User: The target is an acidic leucine-rich nuclear phosphoprotein 32 family member.

Target sequence: DTTGRRGVLTPALSFLYSHLPFQVKELVLNNCHSLDGEIDGLDPEYENLEILRMNNVGLLSLSSIPNYSNLRKLEVSYNNISGGLEVLEEKTPNLTHLNLSGNEIKDISTLEPLKNLPHLQSLQLFNCEVATLEAYRESVFTLLPQLTYLDGFDKEDDKEPASSDTEGGSTSTC

Starting minibinder: EEEEEFEEELKEAFQEGMEEYLIENGYDPSDITYRFTFADDDDDDDDWVTFTAYAENGTLLADISVRFDRSALFRRQ

A model of the two together, with the target as the first chain:
């Protein structure tokens, strides 16, 4: 829907797209208050976006994310997401890192759609209710055999490298 | 120069979008403080633009950052 969707980024991102249609690589929208639980202004023209961070923005769902087929890392921590992860197969099929920490994910079954993300290697669910369940780590690794890291550690409790790819962990913002 | 002009146009575009958003959400733009930072990382060719808005009482209202490859800005044309 093009007529009713305007976001805080639309003028700036239109300017960038006109001049550098493939140059936007990372977008951070932390603390951009969302009045209806959705984020306005994520423009589908950012088809080369690699990293999207929307922490603490009041999201209820991921359905408003455009198809970002090059997106590798999605951070949506400390929002109000309780499910609807099946949209990621269509929207972000090449995702390797997903941070859902601090959301309202309660059951292992809610994570079932993540099986359809074959490249997913890192998942964070810190401070979600699901992380308090008995046999949580075993259940997630069994459900998601492609997964290497859960909450920063692999199956043998070795920590995820700080610069996984995320390997741009040398970014100036840390 | 072209780079300074680009930065100023980008700042204006961010400010336009942020003001429209905040007005629609009931804020008076005269009570909002904006900060714009255009940062270059010496260790790679990417640039960061950061745009933040604060309420009169200091509350952070929005924090937006974009990373893009500036090295291609005037050369891939």
């Amino acid at each position: 829907d093009t007529t009713g969707r305007r976001g805080v980024l639309t003028p700036a991102l239109s300017f960038l797209y006109s001049h550098l249609p493939f140059q936007v690589k990372e977008l951070v929208l932390n603390n951009c208050h969302s009045l209806d639980g959705e984020i306005d202004g994520l423009d589908p023209e950012y088809e080369n976006l690699e990293i999207l961070r929307m922490n603490n923005v009041g999201l209820l769902s991921l359905s408003s994310i455009p198809n970002y087929s090059n997106l590798r890392k999605l951070e949506v921590s400390y929002n109000n997401i309780s499910g609807g992860l099946e949209v990621l197969e269509e929207k972000t099929p090449n995702l390797t890192h997903l941070n859902l920490s601090g959301n309202e994910i309660k059951d292992i079954s809610t994570l079932e759609p993540l099986k359809n993300l074959p490249h997913l290697q890192s998942l964070q669910l810190f401070n979600c209710e699901v992380a308090t369940l008995e046999a949580y780590r075993e259940s997630v690794f069994t459900l998601l055999p492609q997964l290497t890291y859960l909450d920063g550690f692999d199956k043998e409790d070795d920590k995820e490298p700080a610069s996984s790819d995320t390997e741009g962990g040398s970014t100036s913002t840390c | 120069e072209e780079e300074e002009e680009f930065e100023e146009e980008l700042k204006e575009a961010f400010q336009e979008g942020m003001e429209e958003y905040l007005i629609e959400n009931g804020y008076d733009p005269s009570d909002i403080t904006y900060r714009f930072t255009f940062a270059d990382d010496d260790d790679d060719d990417d640039d960061w633009v950061t745009f933040t808005a604060y309420a009169e009482n200091g509350t952070l209202l929005a924090d937006i950052s974009v990373r893009f490859d500036r090295s291609a800005l005037f050369r891939r044309q």

Model: All structures and binding effects here are computed, not measured.

User: What do the binder mutations M18I and D63L do? M18 touches target V8, and D63 makes a backbone hydrogen bond with target N30.

Model: The modelled interaction is essentially unchanged, so the starting design remains the parent sequence. I18 only grazes target V8 and L9, while L63 keeps the bond and reaches target V28. Small gains and losses may cancel.

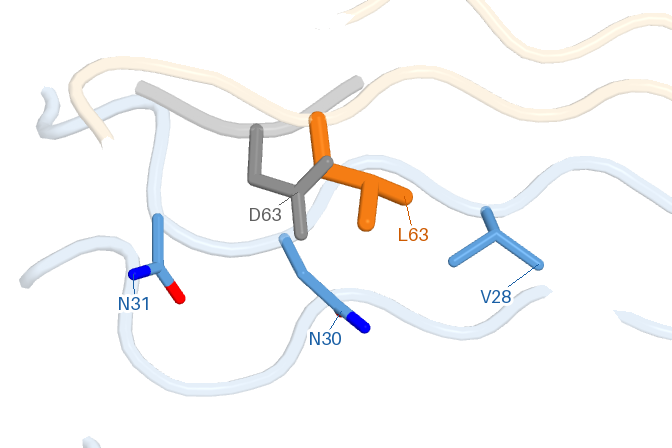
D63L near target V28 and N30, with the old side chain gray, the new one orange and target residues blue. Each close-up shows one of several predicted models, with close polar atoms joined by dashes; a bond that most other predictions lack is treated as absent in the text.

User: What about G17S with W48I? G17 skims target V8 and P11, and W48 lies against target E26 and V28.

Model: This design is predicted to bind worse, and both are dropped. It cannot be placed reliably, so its contacts are unknown. Losing tryptophan's broad ring could matter, but neither mutation is isolated.

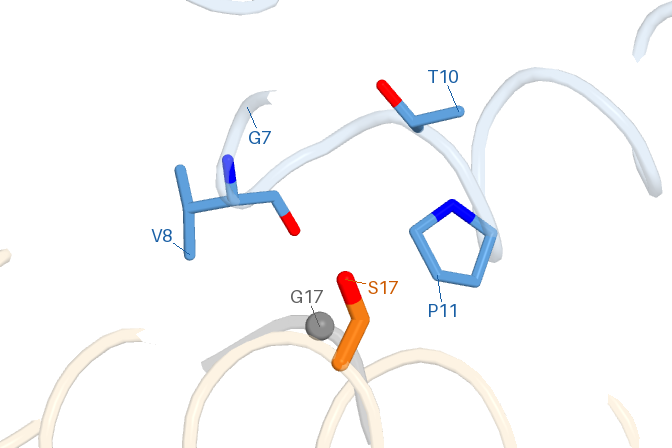
G17S, overlaid on the parent's pose, near target V8 and P11.

User: And R67H with D69N? R67 forms a salt bridge with target E26, and D69 bonds to target Q23 through the backbone.

Model: The modelled interaction gets weaker, and the parent stays. The pose is uncertain, though a mostly uncharged histidine would be a poor substitute in that salt bridge.

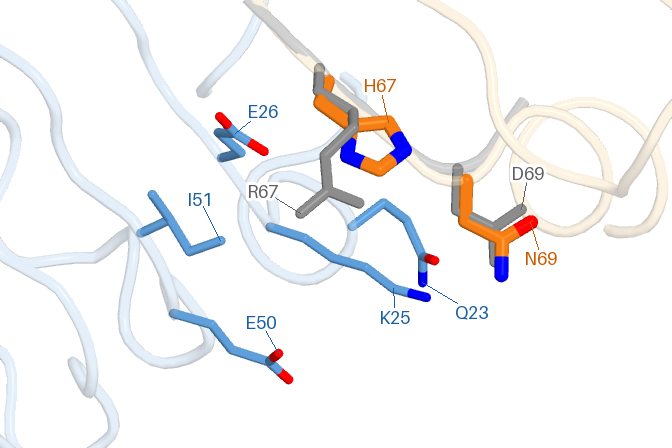
R67H and D69N near target Q23, K25 and E26.

User: How do F6Y and A13N fare? F6 touches target F15 and L20, and A13 touches target P11 and A12.

Model: Predicted binding is about the same, and neither is kept. The binder shifts, with Y6 brushing target L20 and N13 meeting target F15. Several hydrophobic helix contacts vanish, so the contacts don't readily explain the tie.

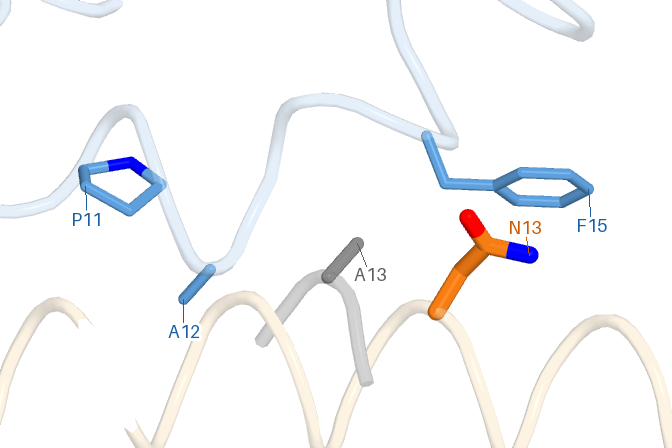
A13N beside target P11, A12 and F15.

User: What happens with Y21N and S65G? Y21 touches target V8 and hydrogen-bonds to the target's H33 backbone. S65 contacts target V28 and pairs with its backbone.

Model: The modelled interaction gets stronger, and both enter the parent sequence. N21 preserves tyrosine's contacts, and G65 keeps the backbone pairing. Smaller residues may let the binder settle more comfortably, but no new contact explains the gain.

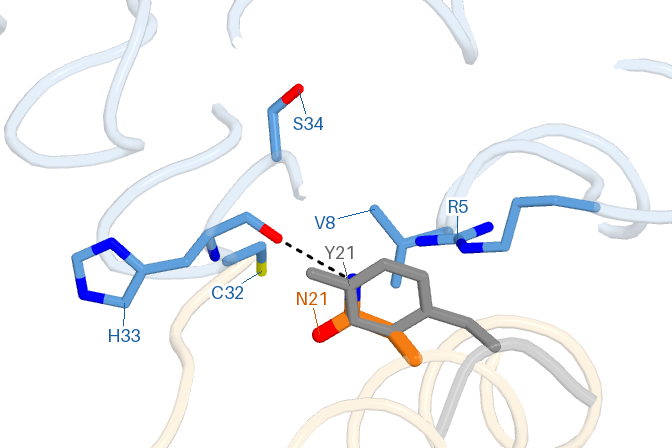
Y21N near target V8, C32 and H33.

User: What about E9Q and E16K? E9 touches target F15, while E16 touches target P11 and forms a salt bridge with target R6.

Model: There is no appreciable predicted change, so the parent stands. Q9 and K16 retain the contacts with those target rings. The salt bridge disappears, suggesting it is dispensable or offset.

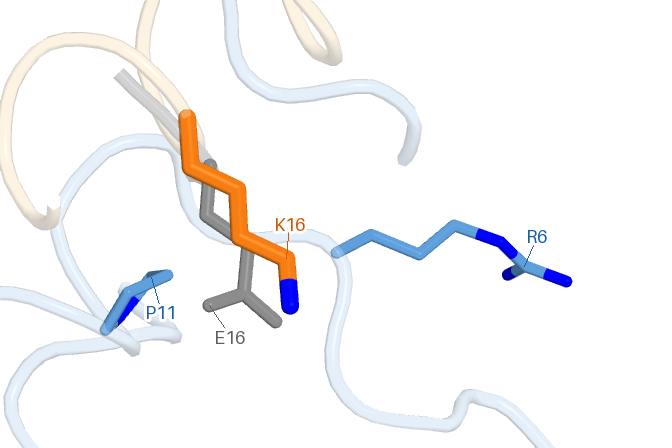
E16K near target R6 and P11.

User: And E24M with I64L? E24 touches target R5 and L35, and I64 touches target L9 and L29.

Model: The design ties with the parent in predicted binding and is set aside. M24 only grazes target L35, while L64 adds target V8 and C32. That hydrophobic patch seems to accept either isomer.

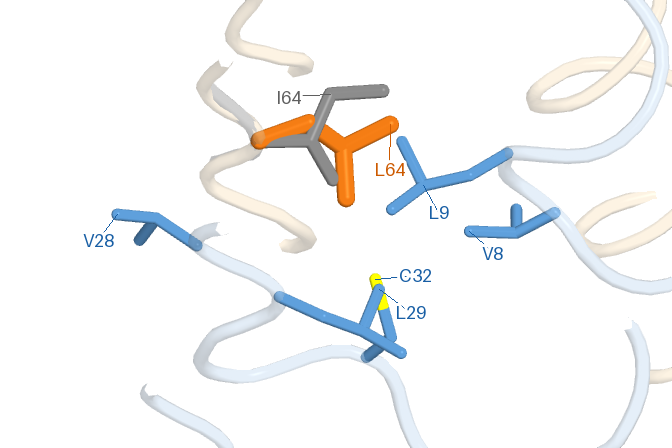
I64L among target V8, L9, L29 and C32.

User: What does G17S do alongside N25R? G17 lightly touches target V8 and P11, and N25 brushes target H33 and L35.

Model: This pair is predicted to bind better and is carried forward. S17 touches target L9 and hydrogen-bonds to the target's A12 backbone. R25 bonds to the target's N31 backbone and lies against its H33. Either new bond could help. Serine's fit here also makes W48I the likelier cause of the earlier setback, although the parent has changed.

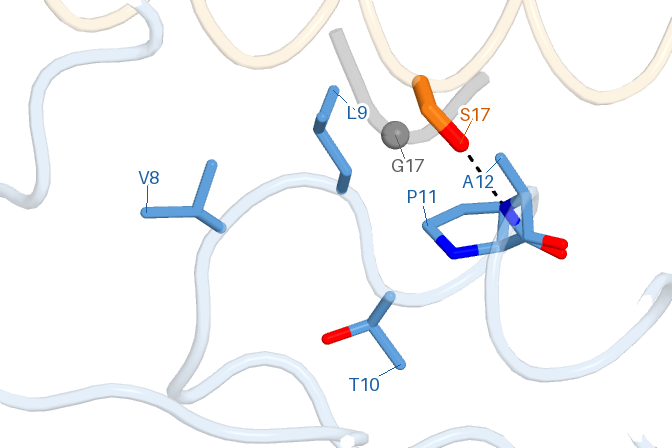
G17S near target V8, L9 and A12.

User: How about N21V with R67H? N21 bonds to the target's H33 backbone, and R67 has its salt bridge with target E26.

Model: The modelled interaction gets much weaker, so both are discarded. V21 touches target V8, but its side chain cannot hydrogen-bond. H67 keeps the strand pairing without the salt bridge, and binder D46 loses its bridge to target K25. These polar losses probably add up.

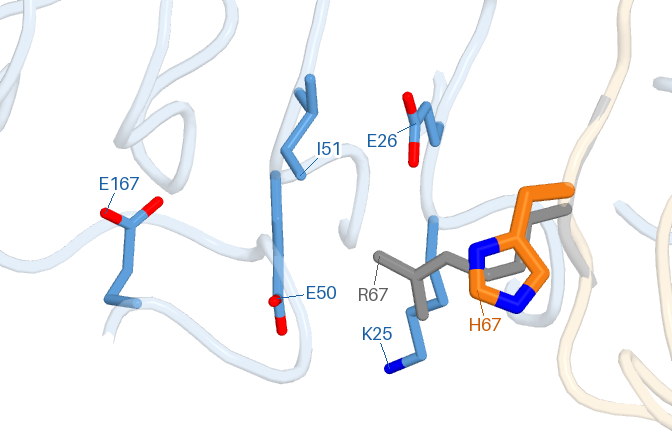
R67H near target K25, E26 and E50.

User: What about L10I and F14L? L10 rests on target F15, and F14 on target A12.

Model: Predicted binding is worse, and the parent is retained. I10 merely skims target L16, as L14 does target A12. Both remain hydrophobic, so shape and reach probably matter on this helix face.

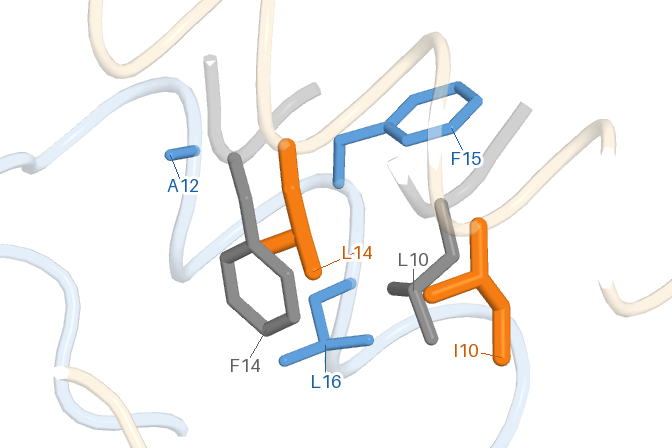
L10I and F14L facing target A12, F15 and L16.

User: And I23R with D63E? I23 has no consistent target contact, and D63 pairs with the backbone of target N30.

Model: Together they make the modelled interaction stronger, and both join the parent. E63 keeps the pairing and reaches target V28, while binder L10 and F14 gain target L16. R23 makes no lasting contact, though its charge may suit an acidic target. L63 also reached that valine without a net gain, so reach may not be the whole explanation.

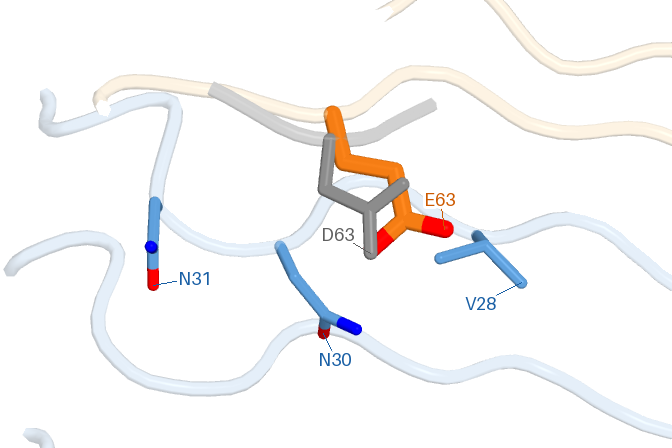
D63E near target V28 and N30.

User: What do E20A and P29L do? E20 touches target V8, and P29 sits in a loop with no regular target contact.

Model: The design is predicted to bind better and becomes the parent. A20 still touches target V8, L29 forms no persistent contact, and binder S17 gains a bond to the target's L9 backbone. Alanine may steady the helix or reduce charge repulsion, but the credit cannot be divided.

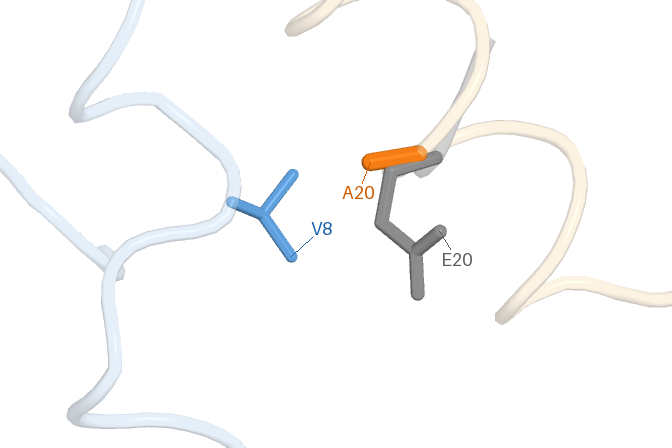
E20A beside target V8.

User: How about D44H and D69N? D44 has no stable target contact, while D69 touches target Q23 and pairs with its backbone.

Model: The modelled interaction holds level, and neither is adopted. H44 gains no steady partner, and N69 keeps aspartate's contacts. A backbone bond needs no charge, which points toward R67H as the problem when it accompanied D69N.

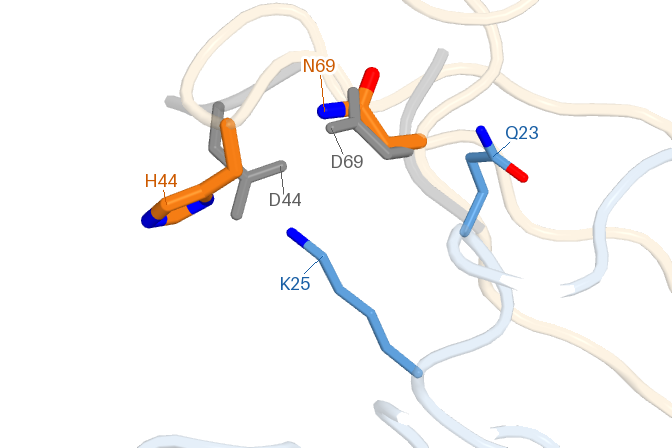
D69N and D44H, with target Q23 and K25.

User: What about L10W with R25Q? L10 touches target F15 and L16. R25 touches target H33 and bonds to the target's N31 backbone.

Model: This version is predicted to bind worse, leaving the parent in place. W10 additionally reaches target L20, and Q25 keeps arginine's contacts, but binder S17 loses its bond to target V8. Tryptophan's bulk may nudge the helix, or the lost positive charge may matter.

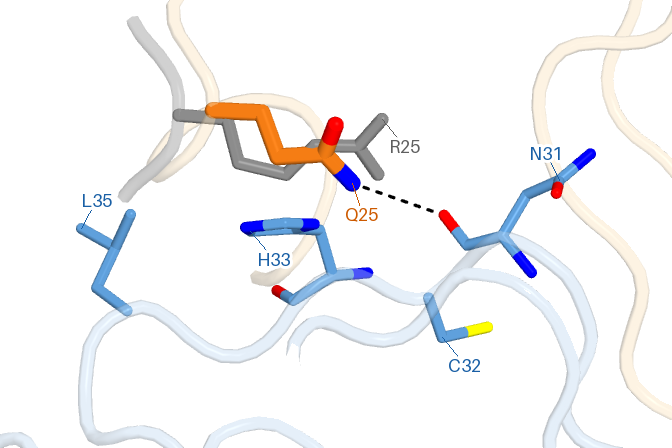
R25Q near target N31 and H33.

User: And F14M with E63D? F14 touches target A12 and L16, while E63 touches target V28 and pairs with the target's N30 backbone.

Model: The modelled interaction gets weaker, so neither stays. M14 only brushes target A12, and D63 keeps the pairing but no longer reaches target V28. Both designs replacing F14 lose contact there, suggesting that its ring fills the space better.

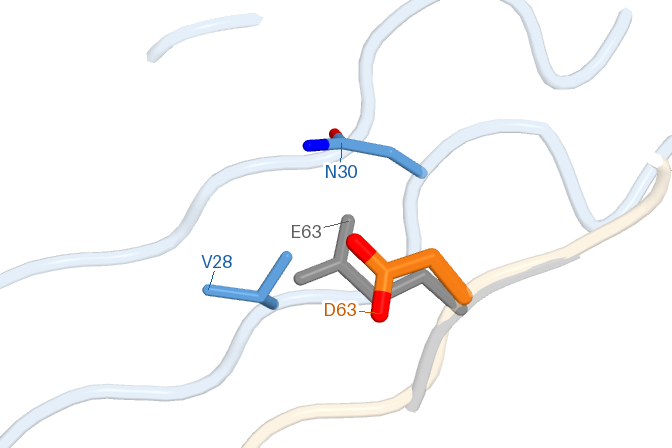
E63D near target V28 and N30.

User: What happens with A62S and V66H? A62 touches target C32, and V66 touches target L16 and V24.

Model: The pair is predicted to bind far worse and is dropped. S62 bonds to the target's N31 backbone, and H66 meets target L16 and L27. Binder F14 loses target L16, and binder S17 and D69 lose bonds to target V8 and Q23. A larger, polar histidine in this hydrophobic patch plausibly disturbs both helix and strand, though A62S may contribute.

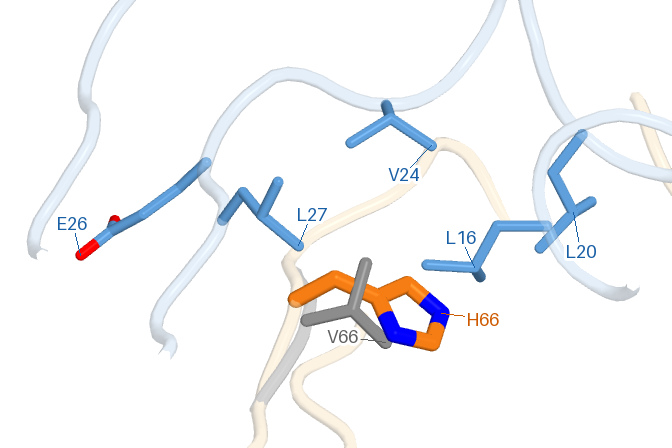
V66H among target L16, V24 and L27.

User: Which design is best overall?

Model: The parent carrying G17S, E20A, Y21N, I23R, N25R, P29L, D63E and S65G is predicted to bind far better than the start, with a confidently modelled interface.

Its sequence: EEEEEFEEELKEAFQESMEANLRERGYDLSDITYRFTFADDDDDDDDWVTFTAYAENGTLLAEIGVRFDRSALFRRQ

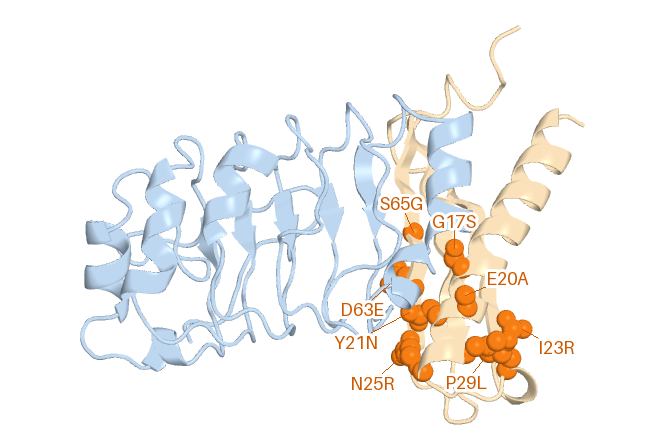
The final complex, with the target pale blue, the binder pale orange and changed side chains as orange spheres.

User: What does this target want from a binder?

Model: The predictions favor a helix and a strand working together, though paired mutations leave individual preferences tentative.

On the helix, binder F6, L10 and F14 supply fitted hydrophobic side chains to the patch around target A12, F15, L16 and L20. Further along, small S17 and A20 sit near target V8. Hydrogen-bond donors at binder 17, 21 and 25 engage exposed target backbone around V8 to A12, H33 and N31, respectively.

The strand from binder E63 to D69 pairs with the target's backbone between N30 and Q23. It favors isoleucine or leucine at 64, compact hydrophobic valine at 66 and positive arginine at 67, facing target E26. Alongside it, binder W48 covers target E26 and V28, and binder D46 offers a negative charge to target K25.

The predictions argue against histidine at binder 66 or 67, losing the donor at 21, shrinking F14 or W48, and reshaping or enlarging L10.